The target is leucyl/phenylalanyl-tRNA--protein transferase (aat) from Deinococcus radiodurans: MLAHMPAARTFLQHPDPLTREIAEGYAGGSFLMDNGDGLRWYGVPGRALVPLTEDAGLHVARRMRRELKHFRPSVDLAFDEVIAGCRGHLPGSPERDGEWISDELVEIYQHLHTTGLAHSFEVWQGDELAGGVLGLALGGAFIAESKFHRLTNGSKAALIHLAEHLDRQGFALLDAQIQNPHLATLGVYEVTDKEYRRLLRRALALDVEL

The starting antibody Fv, numbered sequentially along each chain: VH: QVQLQESGPGLVKPSQTLSLTCSFSGFSLSTEGVGVGWIRQPSGKGLEWLAYIYWDDDKSYNPSLKSRLTISKDTSKNQVSLKITSVTAADTAVYFCARDLEWDFRGWYEFDYWGQGTLVTVSS VL: DIQMTQSTSSLSASVGDRVTITCRASQGISNYLSWYQQKPGKAVKLLIYAASTLQSGVPSRFSGSGSGTDYTLTISSLQQEDFATYFCQQYYSYPWTFGQGTKLEIK

Modelled complex:
């Protein structure tokens, strides 16, 4: 008898040990960073969640709604460029002090891309990569690891387009990990670690694809 | 070089509106991810954030003060303004503006450049 | 809200001394901590972010360490220009909060 395996269980039971280990950490509510002392697992007491729709609380100003039309979204077309952008290594990307995406993490993300856990979400103006989001898709949860822009509003456009794409695909959770004042203006809100783990368990049970 | 400088009235009477201006150079509020925030320090007390404004004109206000605060920007002049209505003696403080960079979900979020501060005294 | 406590409000030291300033968070903040230097009449200066990463242009005598709830700023050999108030800030959980400051005075 062949058993159907939801997307999250596919990674939690993946034959590749690294993919399985990373999926287990994220399914437990942790996330990876390298803050100069090596790769470590982190958690936060208040987890930042992005509403997927305006009805759920996502704030999209009328001017921004018009600007979104100039940004064409895609999935997994420019994975290596999105990582480079998130590291500030593309022309037009902001310079960054204290980079948390180490060379080791780049190798891990590249590996996870080959096994289907890590993804890039791109936005384009014409032929130019305007911005993007690097993340993990685990069941109905998308953990947005990093973002960047090359063109003005490319990062903001990528996040809004991603939220709308996730909603269309039936995702339940877009996770930004750490709140900040600008994310708050977009309707990003915090939940307790306990509530996050509850929401995550429900999202992991969903059988959806990016 | 990145520099910020606050200017304000020095002395304001109770119940009036306090108006502050942050003038800056070495960066632009037209650049995505860039914001300017206002922070104050009452005498003998800790720092208290007031408001942020970002390149996209999005604003965030300290909830305890929100009804009295208005932040705005003039990108062409490299200026950010803050108004505080109905001031009382509790609003006496040194007022700072500082640059805030919001590049990433998990970047390091800090005020990397500050102004010198301007003292505002609320007195009858 | 995460409370940041600098238990020492004032500290006296001499030029050349090794000085440590402590900061304690009411819960773990996973190294999401910055240190600032404040001098009267001068712009506030960011010294350290990510608990231990030195901001560009800051002298190497400054260092940061710690983890979890307990963090320290160290000045390895105090200079005349280092007499200032030092405060920490967490940016682990919104709203960001500051310590009350530690004034470093000449002995």
């Amino acid at each position: 008898m062949l058993a159907h395996m939801p997307a999250a269980r596919t990674f939690l039971q993946h034959p590749d040990p690294l993919t399985r280990e990373i999926a287990e950490g994220y399914a437990g509510g942790s996330f990876l960073m390298d803050n100069g002392d090596g790769l470590r697992w982190y958690g936060v007491p208040g987890r930042a969640l992005v509403p997927l729709t305006e009805d759920a609380g996502l704030h999209v100003a009328r001017r921004m709604r018009r600007e979104l039309k100039h940004f064409r979204p895609s999935v997994d077309l420019a994975f290596d460029e999105v990582i480079a952008g998130c590291r500030g290594h593309l022309p037009g990307s902001p310079e960054r002090d204290g980079e948390w995406i180490s060379d080791e993490l780049v190798e891990i993300y590249q590996h996870l891309h080959t096994t289907g856990l890590a993804h890039s979400f791109e936005v384009w103006q014409g032929d130019e990569l305007a911005g993007g989001v690097l993340g993990l898709a685990l069941g109905g949860a998308f953990i947005a690891e990093s973002k960047f822009h090359r063109l003005t509003n490319g990062s903001k456009a990528a996040l809004i387009h991603l939220a709308e794409h996730l909603d269309r695909q039936g995702f339940a959770l877009l996770d930004a990990q750490i709140q900040n004042p600008h994310l708050a203006t977009l309707g990003v809100y915090e939940v307790t670690d306990k509530e996050y783990r509850r929401l995550l368990r429900r999202a992991l049970a969903l059988d959806v694809e990016l | 070089q990145v520099q910020l400088q606050e200017s304000g009235p020095g002395l304001v009477k109770p119940s009036q509106t306090l108006s502050l201006t942050c003038s800056f150079s070495g960066f632009s509020l037209s650049t995505e991810g860039v914001g300017v925030g206002w922070i104050r320090q009452p005498s003998g007390k800790g720092l208290e954030w007031l408001a942020y404004i970002y390149w996209d004109d999005d604003k965030s206000y300290n909830p305890s003060l929100k009804s009295r605060l208005t932040i705005s920007k003039d990108t062409s002049k490299n200026q950010v303004s803050l108004k505080i209505t109905s001031v009382t003696a509790a609003d006496t403080a040194v007022y700072f503006c500082a640059r805030d960079l919001e590049w990433d979900f998990r970047g390091w979020y800090e005020f990397d450049y500050w102004g010198q501060g301007t003292l505002v005294t609320v007195s009858s | 809200d995460i409370q940041m406590t600098q238990s020492t409000s004032s500290l006296s030291a001499s030029v050349g001394d090794r000085v440590t300033i402590t900061c304690r968070a009411s819960q773990g903040i996973s190294n999401y901590l910055s240190w600032y230097q404040q001098k009267p009449g001068k712009a506030v200066k960011l010294l350290i972010y990510a608990a231990s990463t030195l901001q560009s242009g800051v002298p190497s005598r400054f260092s940061g360490s710690g983890s979890g709830t307990d963090y320290t700023l160290t000045i390895s050999s105090l200079q005349q220009e280092d007499f200032a108030t030092y405060f920490c800030q967490q940016y682990y959980s919104y709203p960001w909060t500051f310590g009350q400051g530690t004034k470093l005075e000449i002995k």

All structures and binding outcomes below were computed, and none was measured in an experiment.

The first variant combined heavy-chain Leu101Lys and Trp103Tyr, and probably ranked worse than the start, which remained the running best. Lys101 only grazed target Glu95. Trp103 had lain against target Pro94, Arg96 and His149, whereas the smaller tyrosine kept just Arg96 of these and hydrogen-bonded to the Asp97 backbone. Heavy-chain Glu102 also lost target Asn180.

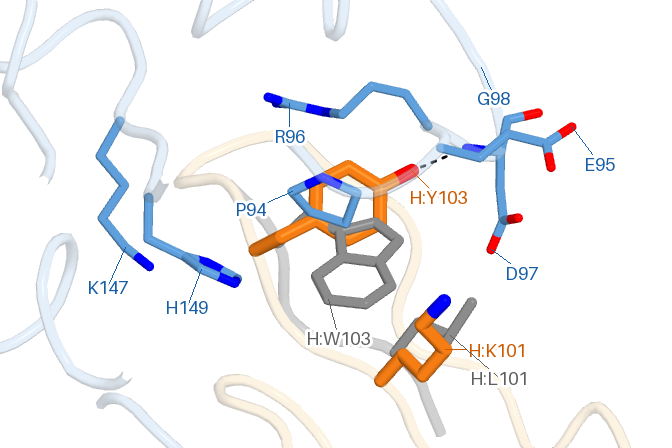
Heavy-chain Trp103Tyr and Leu101Lys near target Glu95, Arg96 and His149, with old side chains gray, new ones orange and target residues blue. In every panel, a dashed line is a polar contact in that particular model; some don't hold up in repeat predictions, and the text doesn't count them.

Heavy-chain Lys59His gave a predicted loss and was dropped. Both side chains merely brushed target Thr185, so the cause may have been indirect: heavy-chain Glu102 again lost target Asn180, although contacts formed elsewhere.

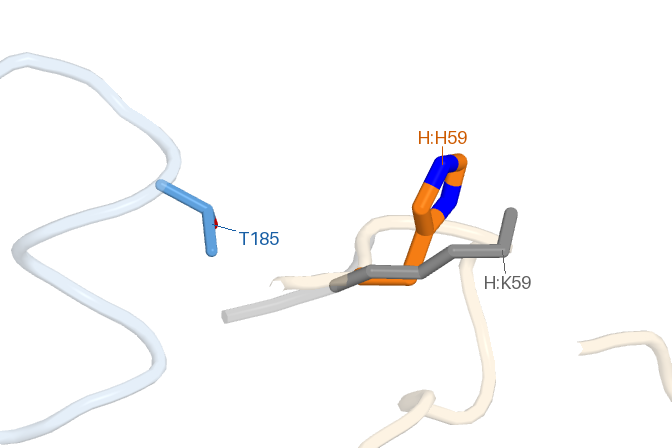
Heavy-chain Lys59His beside target Thr185.

Light-chain Ala50Lys with Thr53Lys left predicted affinity about level and was not kept. Both previously idle positions now hydrogen-bonded to target Asn35, but heavy-chain aromatics lost contact with target Pro181 and His182, possibly cancelling any benefit.

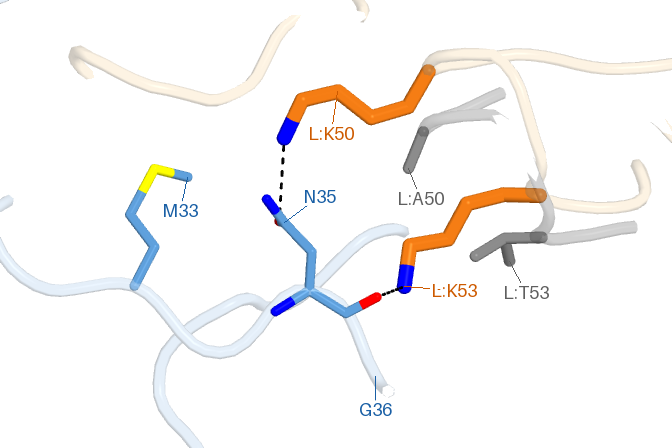
Light-chain Ala50Lys and Thr53Lys around target Asn35.

Heavy-chain Trp103Tyr and Tyr109Pro, together with light-chain Tyr94Trp, produced a better predicted binder that became the running best. Tyr103 rested against target Pro94 and His149, and position 109 had no lasting contact before or after. Trp94 still covered target Gln179 and Pro181 but lost a backbone hydrogen bond to Glu190. These contacts do not explain the gain. Proline may have stiffened its loop, or the larger ring at 94 buried more surface.

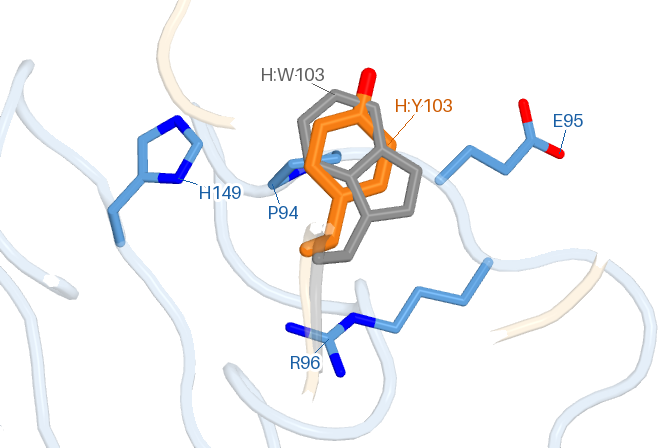
Heavy-chain Trp103Tyr with target Pro94, Arg96 and His149.

Next came heavy-chain Pro109Arg with light-chain Ser93Lys and Trp94Tyr, and predicted affinity fell sharply. Arg109 gained a salt bridge to target Asp97 and Lys93 leaned on target Glu190, while position 94 lost target Gln179. This discarded variant removed both the new proline and the new tryptophan, suggesting that at least one mattered more than an added charge pair.

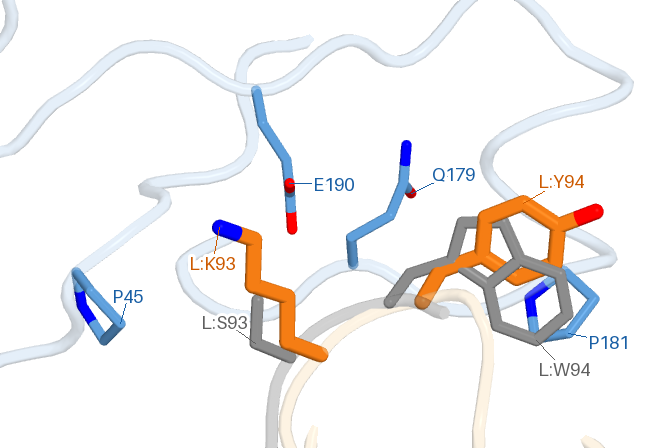
Light-chain Trp94Tyr and Ser93Lys near target Gln179, Pro181 and Glu190.

Pairing heavy-chain Asp58Glu with light-chain Thr53Lys brought a predicted gain, and both were carried forward. Glutamate, longer by a methylene, preserved the salt bridge to target Lys156 and exchanged a hydrogen bond to Thr185 for one to His59. Lys53 came loosely alongside target Asn35, Gly98 and Glu99. Either extra reach or charge complementarity could account for the result.

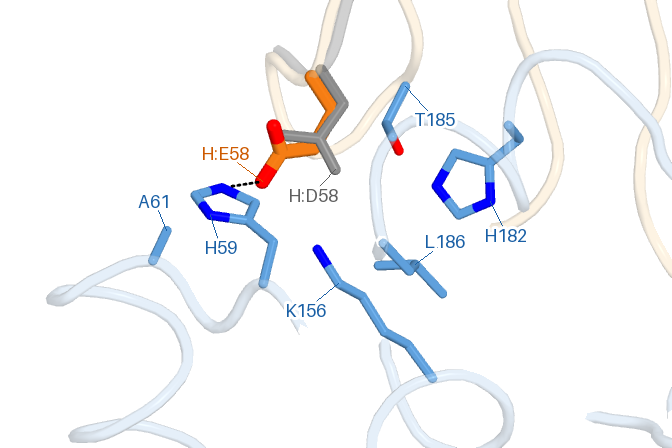
Heavy-chain Asp58Glu among target His59, Lys156 and Thr185.

Heavy-chain Glu102Ala was predicted to be harmless, but was not adopted. Alanine stayed against target His182 while giving up the hydrogen bond to Asn180. That bond therefore looked dispensable, which weakens it as an explanation for the earlier losses.

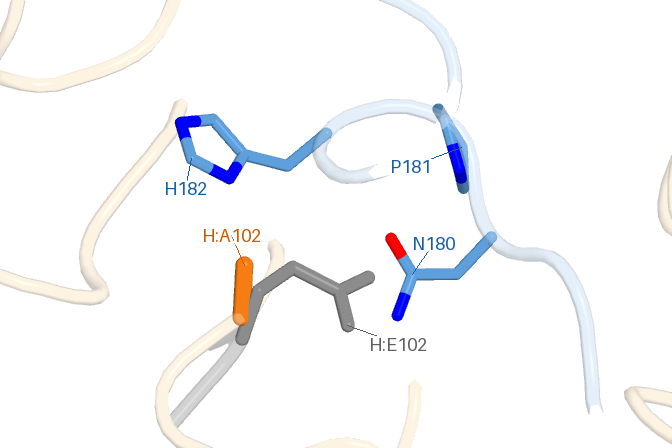
Heavy-chain Glu102Ala beside target Asn180 and His182.

A variant with heavy-chain Trp108Tyr and light-chain Trp96Tyr ranked about the same, leaving the running best in place. Position 108 shifted from target Asn35 and Gly98 to Asp97. Tyr96 lost target Pro181 but hydrogen-bonded to the Gln179 backbone, in what appeared to be an even trade overall.

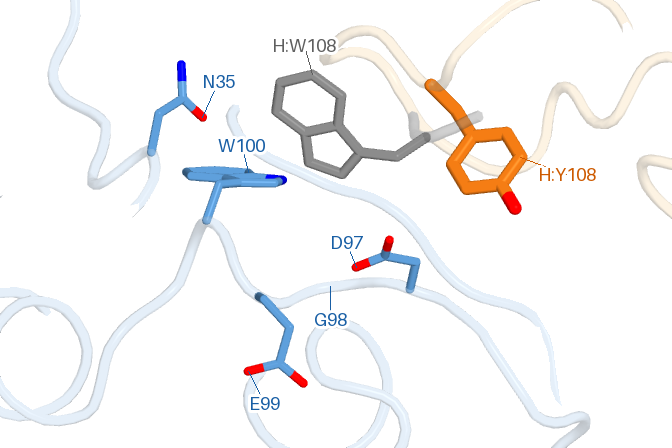
Heavy-chain Trp108Tyr near target Asn35, Asp97 and Gly98.

On its own, light-chain Ser93Lys made no clear difference to predicted binding and was left out. Where serine had hardly reached the target, lysine met Pro45 and formed a salt bridge with Glu190. Such pairs often do little more than repay the cost of shedding water and immobilizing a flexible side chain.

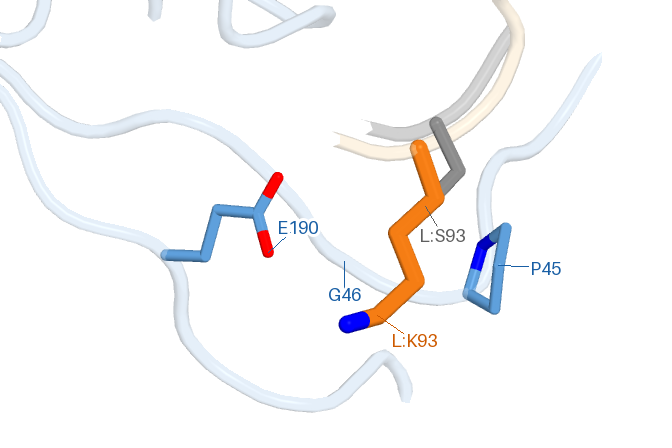
Light-chain Ser93Lys with target Pro45 and Glu190.

With heavy-chain Asp56Glu and light-chain Trp96Tyr, predicted affinity rose, giving a new running best. Glu56 retained aspartate's salt bridge to target Lys156 and hydrogen bond to His182. Tyr96 replaced ring contacts at target Asn180 and Pro181 with a hydrogen bond to the Gln179 backbone, and light-chain Trp94 gained target Ala184. A hydroxyl may suit that stretch of backbone, though neither replacement was tested alone.

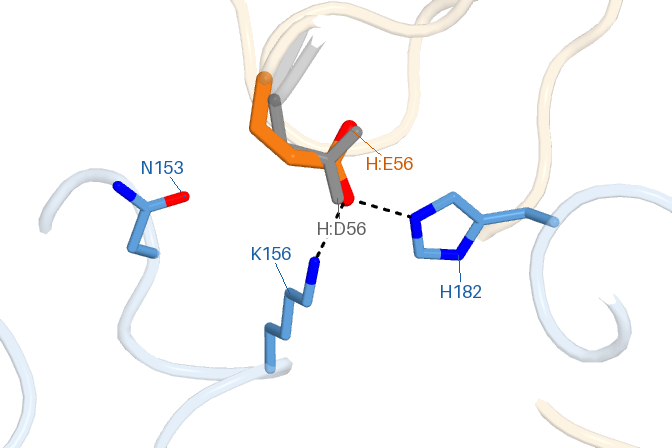
Heavy-chain Asp56Glu near target Lys156 and His182.

Light-chain Ser93Lys was then tried on this background, ranked level and was not retained. The salt bridge to target Glu190 formed again in place of serine's faint contact, apparently to little effect.

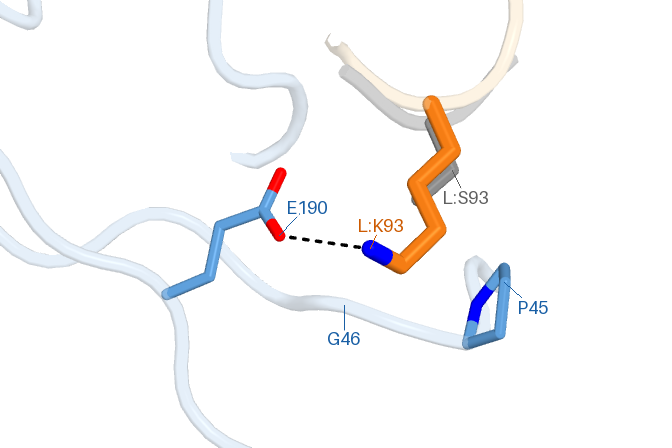
Light-chain Ser93Lys beside target Pro45, Gly46 and Glu190.

Combining heavy-chain Glu56Asp with light-chain Ser93Lys yielded a comparable predicted binder, so the running best stood. Asp56 still engaged target Lys156 and His182, and Lys93 paired with target Glu190. Since the lysine alone was neutral, either acid seemed adequate at 56, pointing to light-chain Tyr96 as the likelier source of the earlier gain.

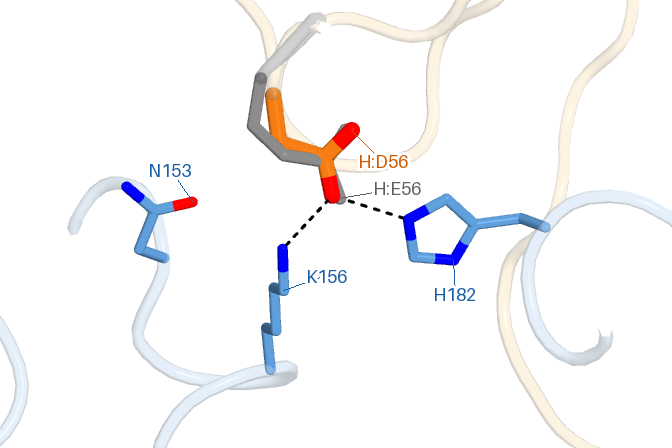
Heavy-chain Glu56Asp with target Lys156 and His182.

Heavy-chain Glu56Asp plus Glu110Asp was predicted to be harmful and was rejected. Asp56 preserved the salt bridge and hydrogen bond, while shortening residue 110 removed a marginal contact with target Pro181. Heavy-chain Tyr54 also lost a hydrogen bond to the target's His182 backbone. Given the previous variant, Glu110Asp was the likelier cause, perhaps through altered loop shape.

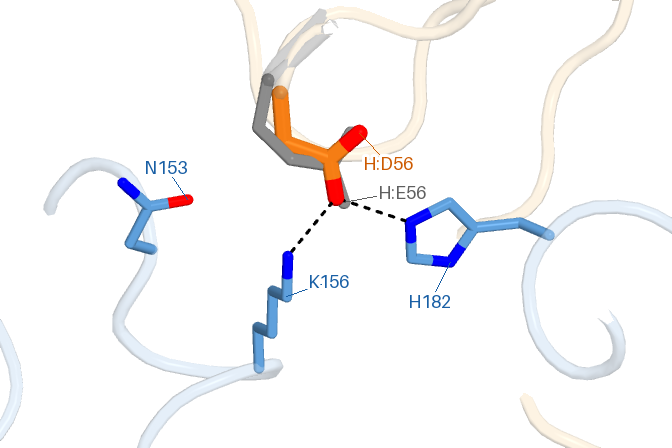
Heavy-chain Glu56Asp among target Asn153, Lys156 and His182.

Heavy-chain Lys59Met and Ser60Val together gave a slight predicted gain and joined the running best. Methionine, like lysine, only skimmed target Thr185. Valine settled against target Pro181, which serine had scarcely reached, so a small nonpolar contact is a plausible explanation, though the pair was never separated.

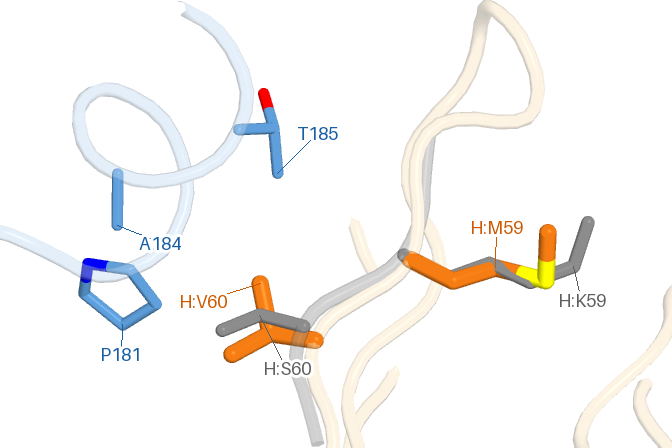
Heavy-chain Lys59Met and Ser60Val near target Pro181, Ala184 and Thr185.

After heavy-chain Trp55Tyr and Asp104Thr, predicted affinity was essentially unchanged, and neither was kept. Tyr55 maintained the hydrogen bond to target Asn153 and lay against Thr152 and Asn153 instead of His182. Thr104 gave up the salt bridge to target Arg96 and hydrogen bonds to Trp100 and Ser146, gaining a backbone bond to Asp97. Either the lost interactions were worth little or the new ones compensated.

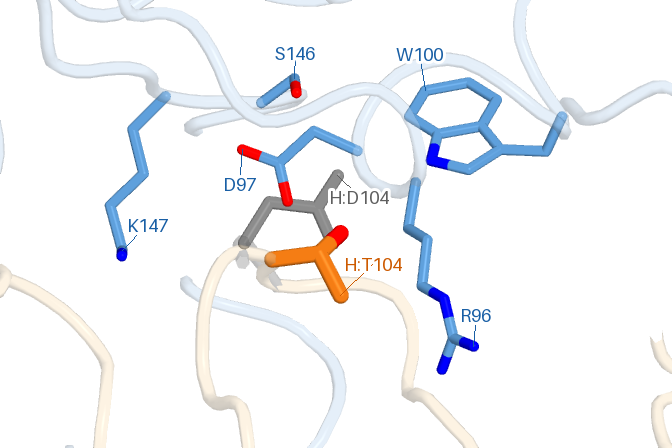
Heavy-chain Asp104Thr with target Arg96, Trp100 and Ser146.

Heavy-chain Phe105Tyr made a poorer predicted binder and was set aside. Tyrosine occupied the same pocket, lined by target Ala144, Leu159, Ala176 and Leu183, but lost contact with Glu145 and made no new hydrogen bond. Burying an unpaired hydroxyl among largely nonpolar residues probably carried a cost.

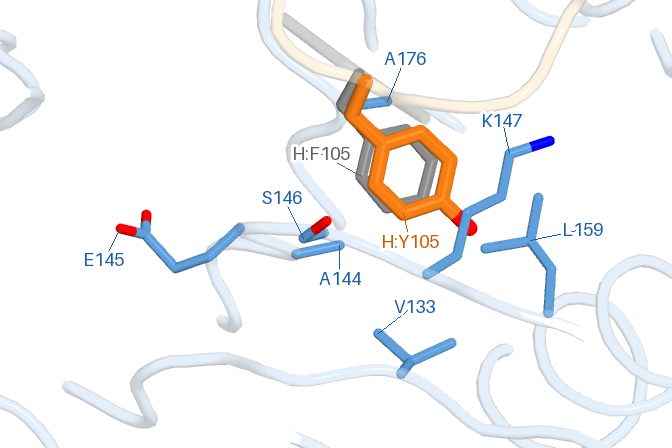
Heavy-chain Phe105Tyr among target Ala144, Leu159 and Ala176.

The best design overall ranked far better than the start. It carried heavy-chain Asp56Glu, Asp58Glu, Lys59Met, Ser60Val, Trp103Tyr and Tyr109Pro, plus light-chain Thr53Lys, Tyr94Trp and Trp96Tyr.

Its sequence: VH: QVQLQESGPGLVKPSQTLSLTCSFSGFSLSTEGVGVGWIRQPSGKGLEWLAYIYWEDEMVYNPSLKSRLTISKDTSKNQVSLKITSVTAADTAVYFCARDLEYDFRGWPEFDYWGQGTLVTVSS VL: DIQMTQSTSSLSASVGDRVTITCRASQGISNYLSWYQQKPGKAVKLLIYAASKLQSGVPSRFSGSGSGTDYTLTISSLQQEDFATYFCQQYYSWPYTFGQGTKLEIK

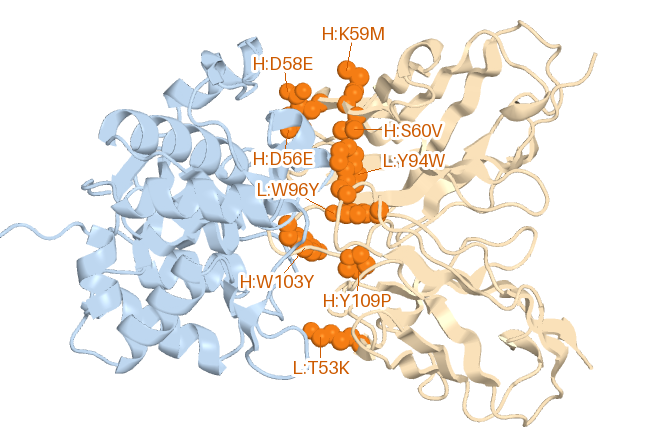
The final complex, with the target pale blue, the binder pale orange and side chains that differ from the start as orange spheres.

Against this target, the predictions favor a heavy-chain loop that places Phe105 in the nonpolar pocket and Arg106 against target Glu145, Phe31, Met33 and Trp100. Heavy-chain Glu32 bonded to the target backbone from Asn153 to Lys156, though neither it nor Arg106 was varied. The modelled interface also calls for acids at heavy-chain 56 and 58 around target Lys156, with either length tolerated at 56 and glutamate possibly preferred at 58.

Along target Gln179 to Ala184, the favored surface is aromatic or nonpolar: light-chain Trp94 and Tyr96, and heavy-chain Tyr52, Tyr54 and Val60. Heavy-chain Pro109 and light-chain Lys53, which ultimately paired with target Glu99, are worth retaining, although each arrived with other replacements.

The predictions argue against tyrosine at heavy-chain 105, histidine at 59 and probably aspartate at 110, and against removing heavy-chain Pro109 and light-chain Trp94 together. An added salt bridge, such as that from light-chain 93 to target Glu190, did not by itself raise predicted affinity.